# Minibinder substitutions against a bacterial cell wall-associated hydrolase

A leucine flanked by glutamates marks this site on a bacterial cell wall-associated hydrolase, offering a binder greasy surface and negative charge on the same helix. All structures and outcomes here are computed rather than measured.

Target: MIDIPPHFFEVTYQGAHYPGSPKVNGLQGGANCQVFAYELLRHHGLKVPDFRSSDLWEDTIHTQQVTHLQPLDILLWNKTPNSWGAHVGVYIGNNQAVHLSKVNHTAVIWTLEHFLEQPAYKVFIGAKRILNNDA

Starting minibinder, 89 residues: SSEAEQLAPMMIAIVRENAGDARGTERHERAVQRAASRRNFKRFERAMRRLIRAAGVPEKTARRLMRLVRKFSREIRRELRAKGGRHTD

A model of the two together, with the target as the first chain:
Amino acid sequence: MIDIPPHFFEVTYQGAHYPGSPKVNGLQGGANCQVFAYELLRHHGLKVPDFRSSDLWEDTIHTQQVTHLQPLDILLWNKTPNSWGAHVGVYIGNNQAVHLSKVNHTAVIWTLEHFLEQPAYKVFIGAKRILNNDA
Amino acid sequence: SSEAEQLAPMMIAIVRENAGDARGTERHERAVQRAASRRNFKRFERAMRRLIRAAGVPEKTARRLMRLVRKFSREIRRELRAKGGRHTD
């Protein structure tokens, strides 16, 4: 069971709050899908660089691509197989992922098949696992 | 087609996360992957059904997965007929 503090569900979507934006200060004032995911991972002690989605997907230094899901893996979806602009969520176990999207405005927990039912997320690009420095 | 190849990884992941019995499912997973890579949608549908059954996936999830499989299979077959392509099997 993954702990998600209640205030994560109070965060609203803010596209201007992307990884690396000078406007970002944790979750204050909102977050995009990536800032939300990375803050949840940091809450669990995982260090994530401020990657945009394509850099996240292509990285092999701080993360690795995985095929068997584990809690706290980052999941990526897009309309196409292209990782540029991909949507991200965090796998929380039990066939569920938490994500913050513009359409939903606040964070929601969906089953994995729920994502496939959405046109915007019809292509699952894959999963990334954070490599822990002190593991 | 490319659609089957893009669906197989997430569908296999969903089956793994809902498996009542994970033993003996790997061969069914490989059959799904093979059918997807060969773009054989009839075999893909059968392999997915066998994988779901072997893994003991809960009925609600199994129904949603098979609806998605059938929806995508129909879309691919329809596109092949529209382009004059030969229908497999």
């Amino acid at each position: 069971m993954i702990d998600i503090p209640p205030h994560f569900f109070e965060v609203t979507y803010q596209g201007a709050h992307y990884p690396g934006s000078p406007k970002v200060n944790g979750l204050q004032g909102g977050a995009n899908c990536q800032v939300f995911a990375y803050e949840l991972l940091r809450h669990h002690g995982l260090k994530v660089p401020d990657f945009r989605s394509s850099d996240l997907w292509e990285d092999t230094i701080h993360t690795q691509q995985v095929t068997h899901l584990q809690p706290l893996d980052i999941l990526l979806w897009n309309k196409t197989p292209n990782s540029w602009g991909a949507h991200v969520g965090v796998y929380i176990g039990n066939n569920q992922a938490v994500h913050l999207s513009k359409v939903n405005h606040t964070a929601v927990i969906w089953t994995l098949e729920h994502f496939l039912e959405q046109p915007a997320y019809k292509v699952f690009i894959g999963a990334k696992r954070i490599l822990n420095n002190d593991a | 087609s490319s659609e089957a190849e893009q669906l197989a990884p997430m569908m296999i992941a969903i089956v793994r996360e809902n498996a009542g019995d994970a033993r003996g499912t790997e061969r069914h997973e490989r059959a799904v992957q093979r059918a997807a890579s060969r773009r054989n949608f009839k075999r893909f549908e059968r392999a997915m059904r066998r994988l779901i059954r072997a893994a003991g996936v809960p009925e609600k999830t199994a129904r949603r997965l098979m609806r998605l499989v059938r929806k995508f299979s129909r879309e691919i077959r329809r596109e092949l007929r529209a382009k004059g392509g030969r229908h497999t099997d």

That leucine is target L116. Binder helix 1 lays M10 and I14 across the patch around it, while R16, E17 and N18 form hydrogen bonds to neighbouring loops and a strand. Binder helix 4 brings R64 and L68 to the target's E113 and E117. Every substitution is in the binder, and each mutant is made from, and compared with, the best design so far.

## 1. R16P

With R16P, predicted affinity for the target falls. The original arginine, on helix 1, hydrogen-bonds to the backbone of target T67 and rests against target H68. The mutant cannot be placed reliably on the target, so its contacts are unknown. Proline cannot donate that hydrogen bond and may also distort the helix.

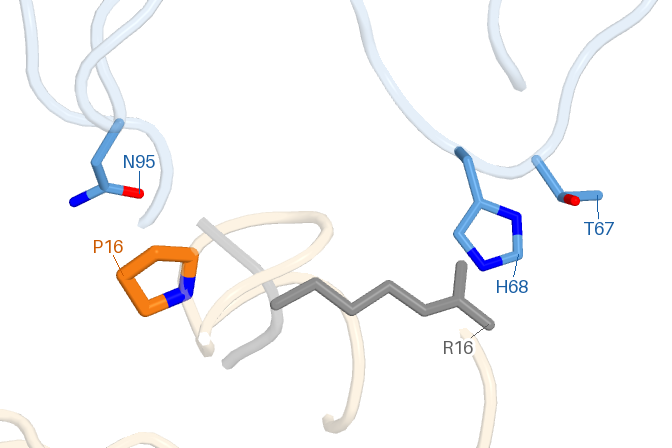
R16P laid onto the earlier design's pose, with the old side chain gray, the new one orange and target T67, H68 and N95 blue. Dashes in these pictures mark polar contacts in a single prediction; the text counts only contacts that most of the models share.

## 2. N18Q+T61Y

N18Q+T61Y is classed as strongly affinity-reducing in the prediction. On helix 1, N18 hydrogen-bonds to target N95, while T61 on helix 4 only grazes target E113. No dependable complex emerges for the mutant. The longer glutamine could misplace the amide, or the tyrosine could crowd the interface, but the two effects cannot be separated.

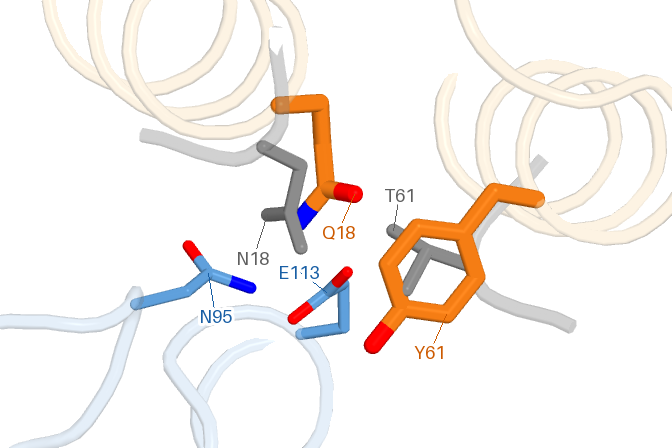
N18Q+T61Y with target N95 and E113.

## 3. M10L

For the M10L variant, modelled binding weakens. M10 extends from helix 1 into the hydrophobic patch of target L112, L116 and F124. Where the leucine sits is uncertain. It is also hydrophobic, but shorter and branched, which suggests that this patch suits methionine's reach and flexibility.

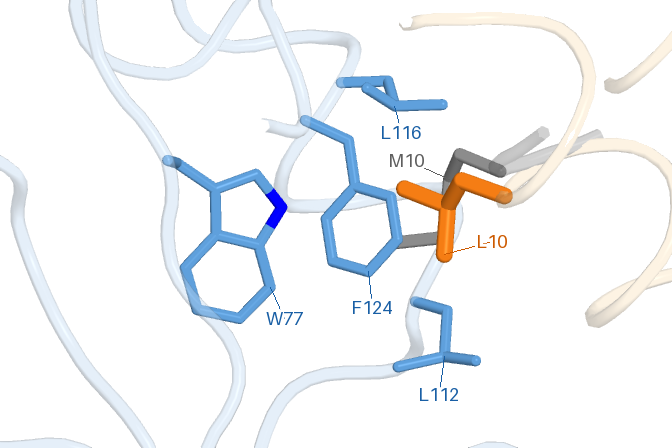
M10L with target W77, L112, L116 and F124.

## 4. R16Q+E17P

When the binder takes R16Q+E17P, its predicted affinity falls sharply, and its position on the target is unresolved. The pair replaces both the arginine that meets target T67 and H68 and the glutamate that lies against target L69 and hydrogen-bonds to Y91. Either loss could matter, as could a proline in helix 1.

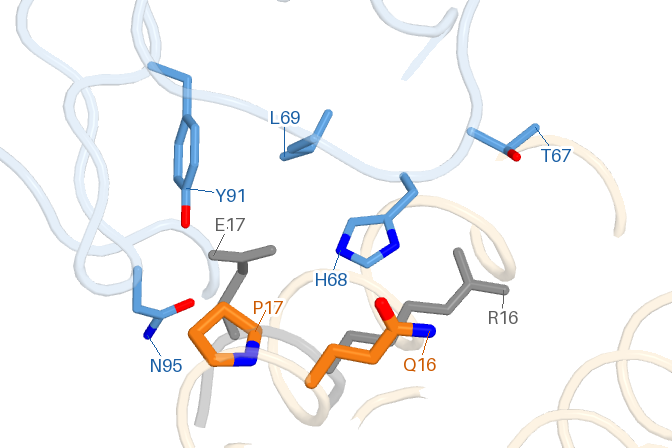
R16Q+E17P with target T67, H68, L69, Y91 and N95.

## 5. T61H

T61H is predicted to be affinity-neutral. Threonine brushes target E113, and histidine makes similarly faint contact with target N95 and E113. Binder R64 loses its salt bridge to E113 at no evident net cost. Position 61 appears peripheral, and the substitution is not kept.

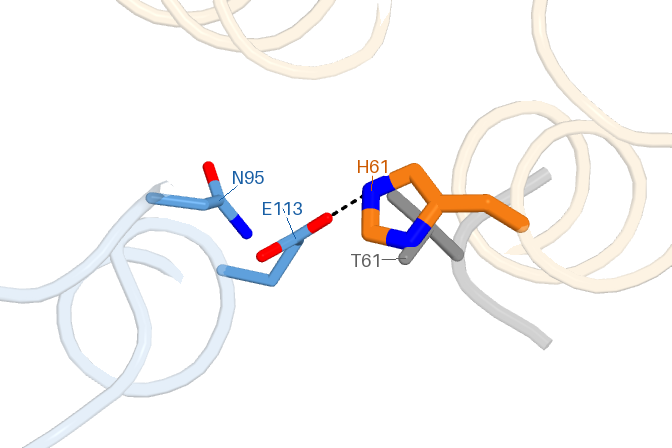
T61H with target N95 and E113.

## 6. R16L

For R16L, the computed strength of binding shrinks greatly, and no trustworthy binding arrangement is found. Leucine suits a helix, but its side chain cannot hydrogen-bond to the backbone of target T67. Helix disruption alone is therefore unlikely to explain the sensitivity of position 16.

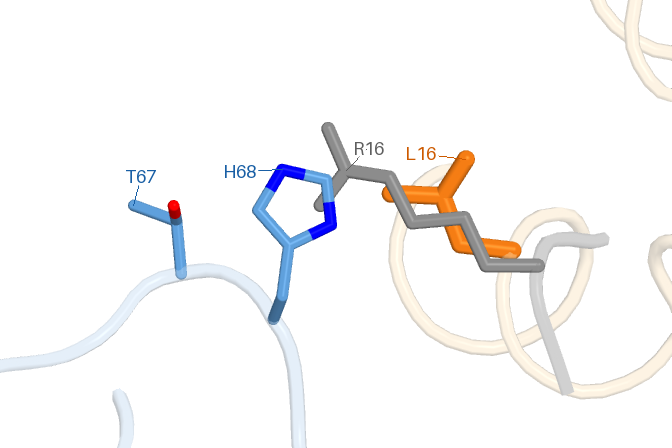
R16L with target T67 and H68.

## 7. I14L

I14L sends predicted affinity steeply down. The isoleucine on helix 1 nestles against target L112 and E113, whereas the mutant has no reliable placement. Because the two side chains are isomers, the likely issue is shape: branching close to the backbone may fit this surface better.

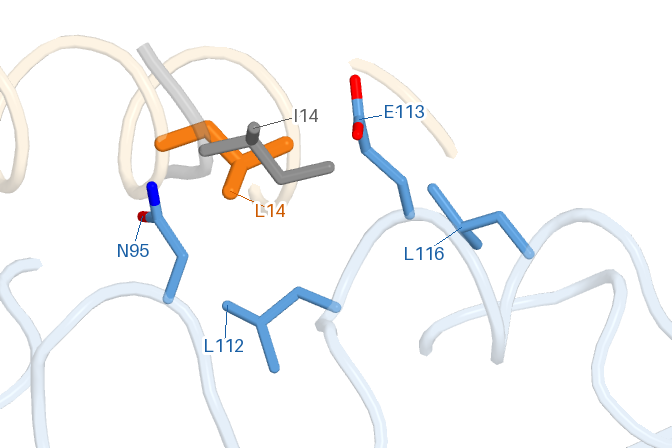
I14L with target N95, L112, E113 and L116.

## 8. L68M

The prediction classes L68M as affinity-neutral. From helix 4, methionine lies against target E113, L116 and E117, just as leucine does. This position seems to accept more than one hydrophobic shape, and leucine stays.

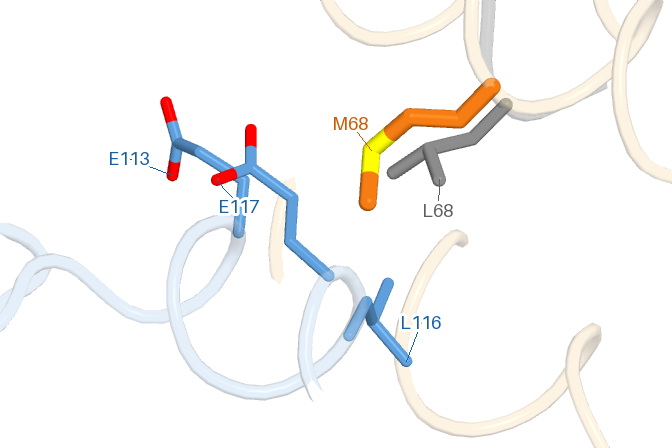
L68M with target E113, L116 and E117.

## 9. T61N+L68K

For the T61N+L68K variant, expected binding is far weaker, and the new contacts cannot be established. Lysine might seem a match for target E113 and E117, but the leucine it replaces also covers target L116, where a charge could be costly. A contribution from T61N, near target E113, cannot be excluded. The starting sequence remains the best design so far.

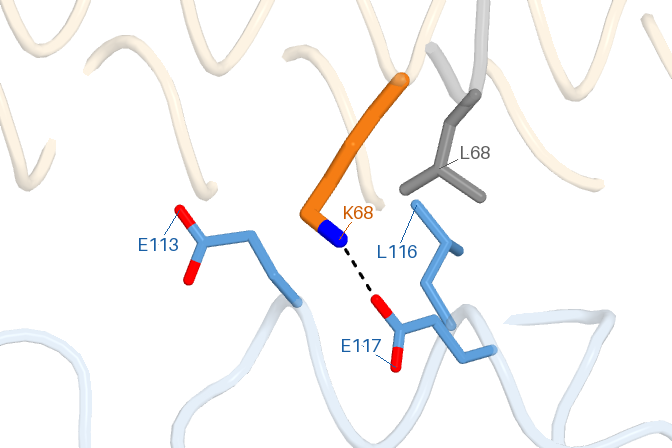
L68K with target E113, L116 and E117.

## 10. A13I+N18H

With A13I+N18H, both on helix 1, predicted affinity rises. Alanine scarcely reaches target L69, whereas isoleucine presses against both L69 and F124. Histidine keeps the hydrogen bond to target N95 and adds one to target E113. Elsewhere, binder F72 comes against target L116. Fuller hydrophobic packing and the added polar link are both plausible causes, though neither is isolated. Both substitutions are carried forward.

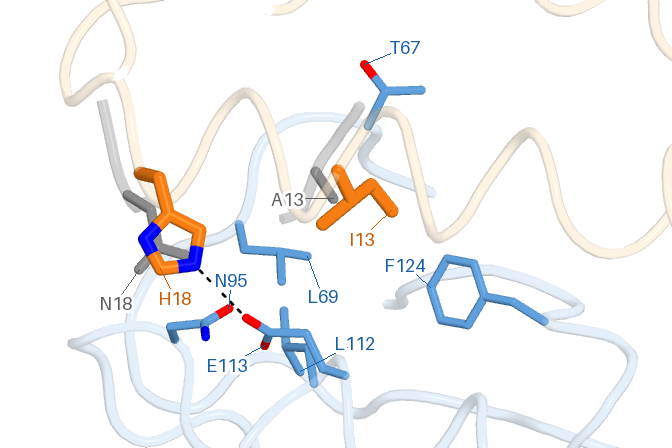
A13I+N18H with target T67, L69, N95, L112, E113 and F124.

## 11. I14Q

I14Q is computed to be strongly affinity-reducing. A polar amide replaces the hydrocarbon facing target L112 and E113, and the complex is no longer well defined. Together with I14L, this suggests that position 14 depends on isoleucine's particular nonpolar shape.

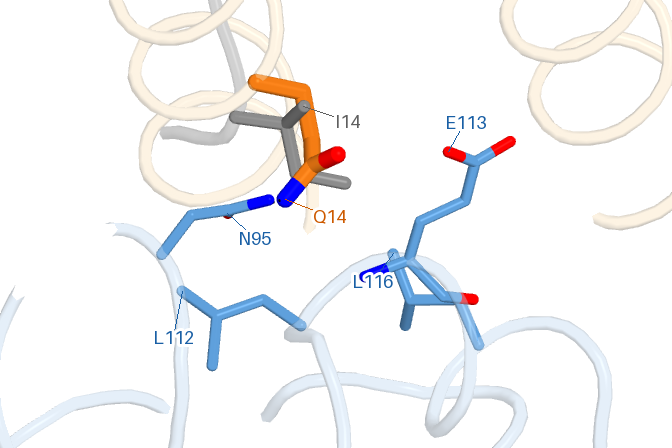
I14Q with target N95, L112, E113 and L116.

## 12. R16M

For R16M, modelled binding weakens greatly, leaving the binder's placement in doubt. Methionine is long and flexible like arginine, but has neither its charge nor its hydrogen-bond donors. Those polar features are probably what the target loop at T67 and H68 favors.

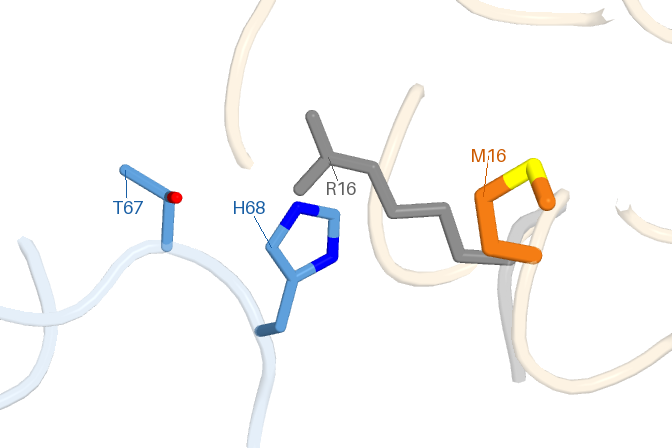
R16M with target T67 and H68.

## 13. F72L

F72L raises the binder's predicted affinity. Both the old and new side chains on helix 4 rest against target L116, so the contacts do not explain the gain. The smaller, non-aromatic leucine may simply fit more easily. It joins A13I+N18H in the best design so far.

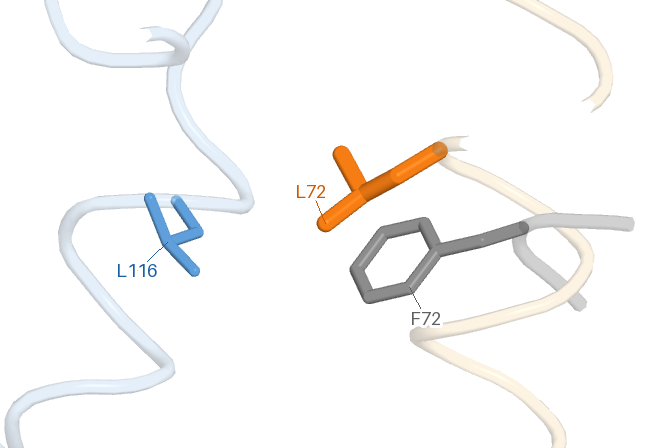
F72L with target L116.

## 14. E3L

E3L is predicted to be affinity-enhancing. Near the start of helix 1, the glutamate lies against target P81 and V123, yet the leucine makes no lasting contact with the target. Its neighbours rearrange: binder E5 meets target P81, binder Q6 moves from target V123 to K122, and binder L7 reaches target L116.

Binder E17 also loses a hydrogen bond to the backbone of target N95, and binder E79 loses a salt bridge to target K122. The benefit seems indirect, perhaps from a better seating of helix 1. E3L is carried forward.

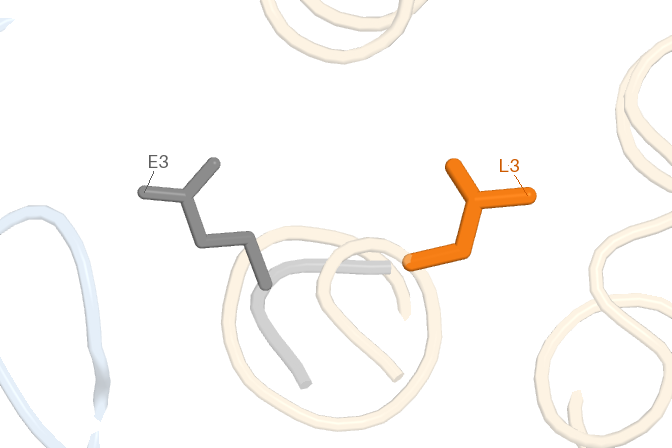
E3L, with the old binder laid onto the new pose and no target residue close enough to draw.

## 15. L72Q

For the L72Q variant, the predicted strength of binding persists. Glutamine maintains the contact with target L116, and binder L68 regains its own contact there. Position 72 apparently need not be hydrophobic, consistent with the gain from F72L being a matter of size or shape. Leucine is retained.

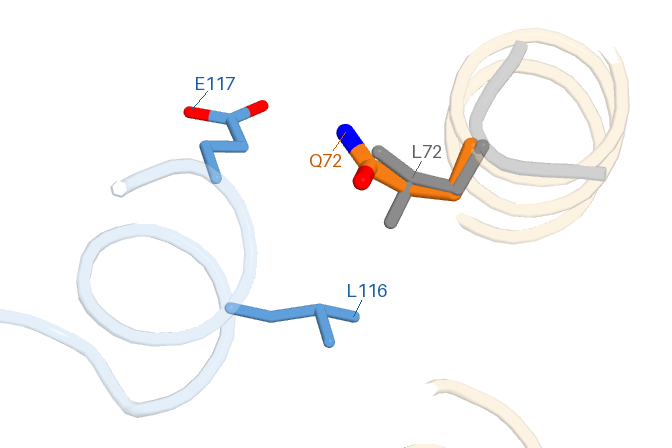
L72Q with target L116 and E117.

## 16. A4F

With A4F, computed affinity drops sharply. Neither side chain at this helix 1 position has a stable contact with the target. However, the contacts gained with E3L disappear: binder E5, Q6 and L7 leave target P81, K122 and L116, respectively. Binder Q6 returns to target P81 and V123, and binder E79 again pairs with target K122. The bulky ring may shift how the start of the helix sits, although that reversal may not explain so large a loss.

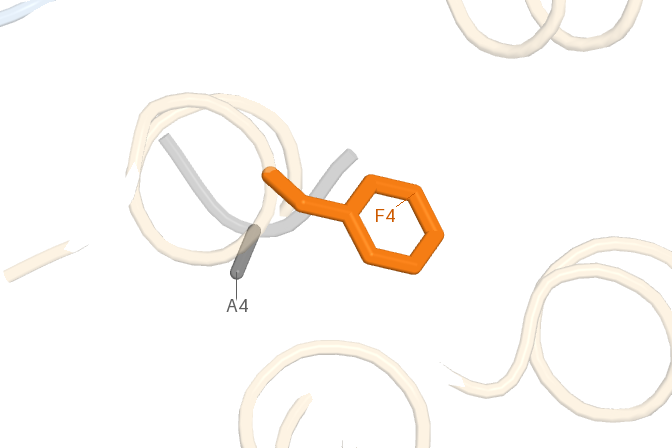
A4F, with no target residue near enough to draw.

## 17. T25V+L72Q

T25V+L72Q comes out as affinity-neutral in the prediction. Position 25, on helix 2, has no consistent target contact as either threonine or valine. Q72 only skims target L116 and E117, while binder L68 picks up contact with L116, possibly offsetting the looser fit. Neither substitution is kept.

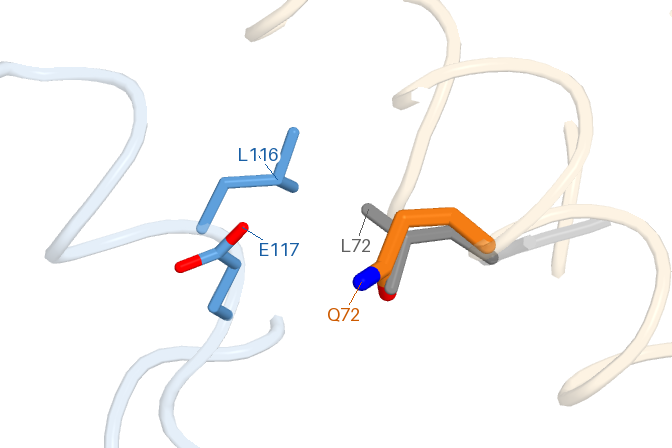
L72Q with target L116 and E117.

## 18. R16Q

For R16Q alone, expected binding strength shrinks greatly. In the best design so far, arginine hydrogen-bonds to the backbone of target T67, and both hydrogen-bonds to and rests against target H68. Glutamine hardly reaches either residue. Polarity alone seems insufficient, pointing to a need for arginine's length and charged guanidinium group.

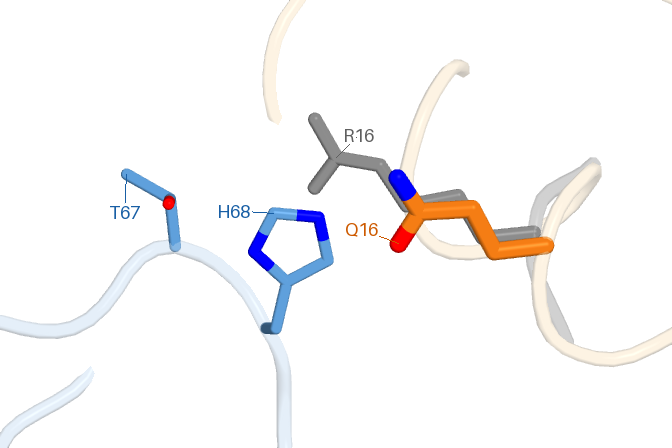
R16Q with target T67 and H68.

## The best design and what the target favors

The best design overall carries E3L+A13I+N18H+F72L. It is predicted to bind far better than the start, with a confidently modelled interface.

Final sequence: SSLAEQLAPMMIIIVREHAGDARGTERHERAVQRAASRRNFKRFERAMRRLIRAAGVPEKTARRLMRLVRKLSREIRRELRAKGGRHTD

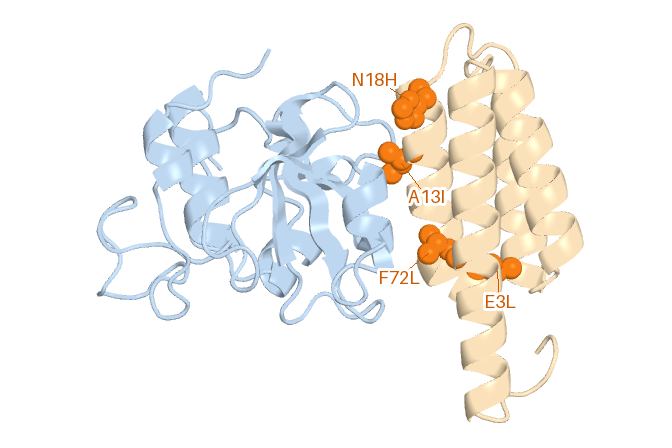
The whole final complex, with the target pale blue, the binder pale orange and the side chains that differ from the start as orange spheres.

The predictions favor a closely fitted hydrophobic face on binder helix 1. Flexible M10 meets target W77, L112, L116 and F124, while the β-branched I13 covers target L69 and F124 and I14 covers target L112 and E113. Binder L7 and M11 add packing around target L116. Beside this face, the favored polar residues are arginine at 16 for target T67 and H68, glutamate at 17 for target Y91, and histidine at 18 for target N95 and E113. I13 and H18 are supported only as a pair, and E17 is never changed alone.

Helix 4, where binder R64 forms a salt bridge to target E113, appears more tolerant. The predictions accept leucine or methionine at 68, and prefer leucine to phenylalanine at 72, with glutamine about as good as leucine. At the start of helix 1 they favor leucine at 3 and alanine at 4, although neither steadily contacts the target.

The predictions argue against replacing R16, against even conservative leucine swaps at 10 and 14, and against a bulky ring at 4. Proline at 17, glutamine at 18, tyrosine or asparagine at 61 and lysine at 68 also merit caution, though each appears only in a double mutant.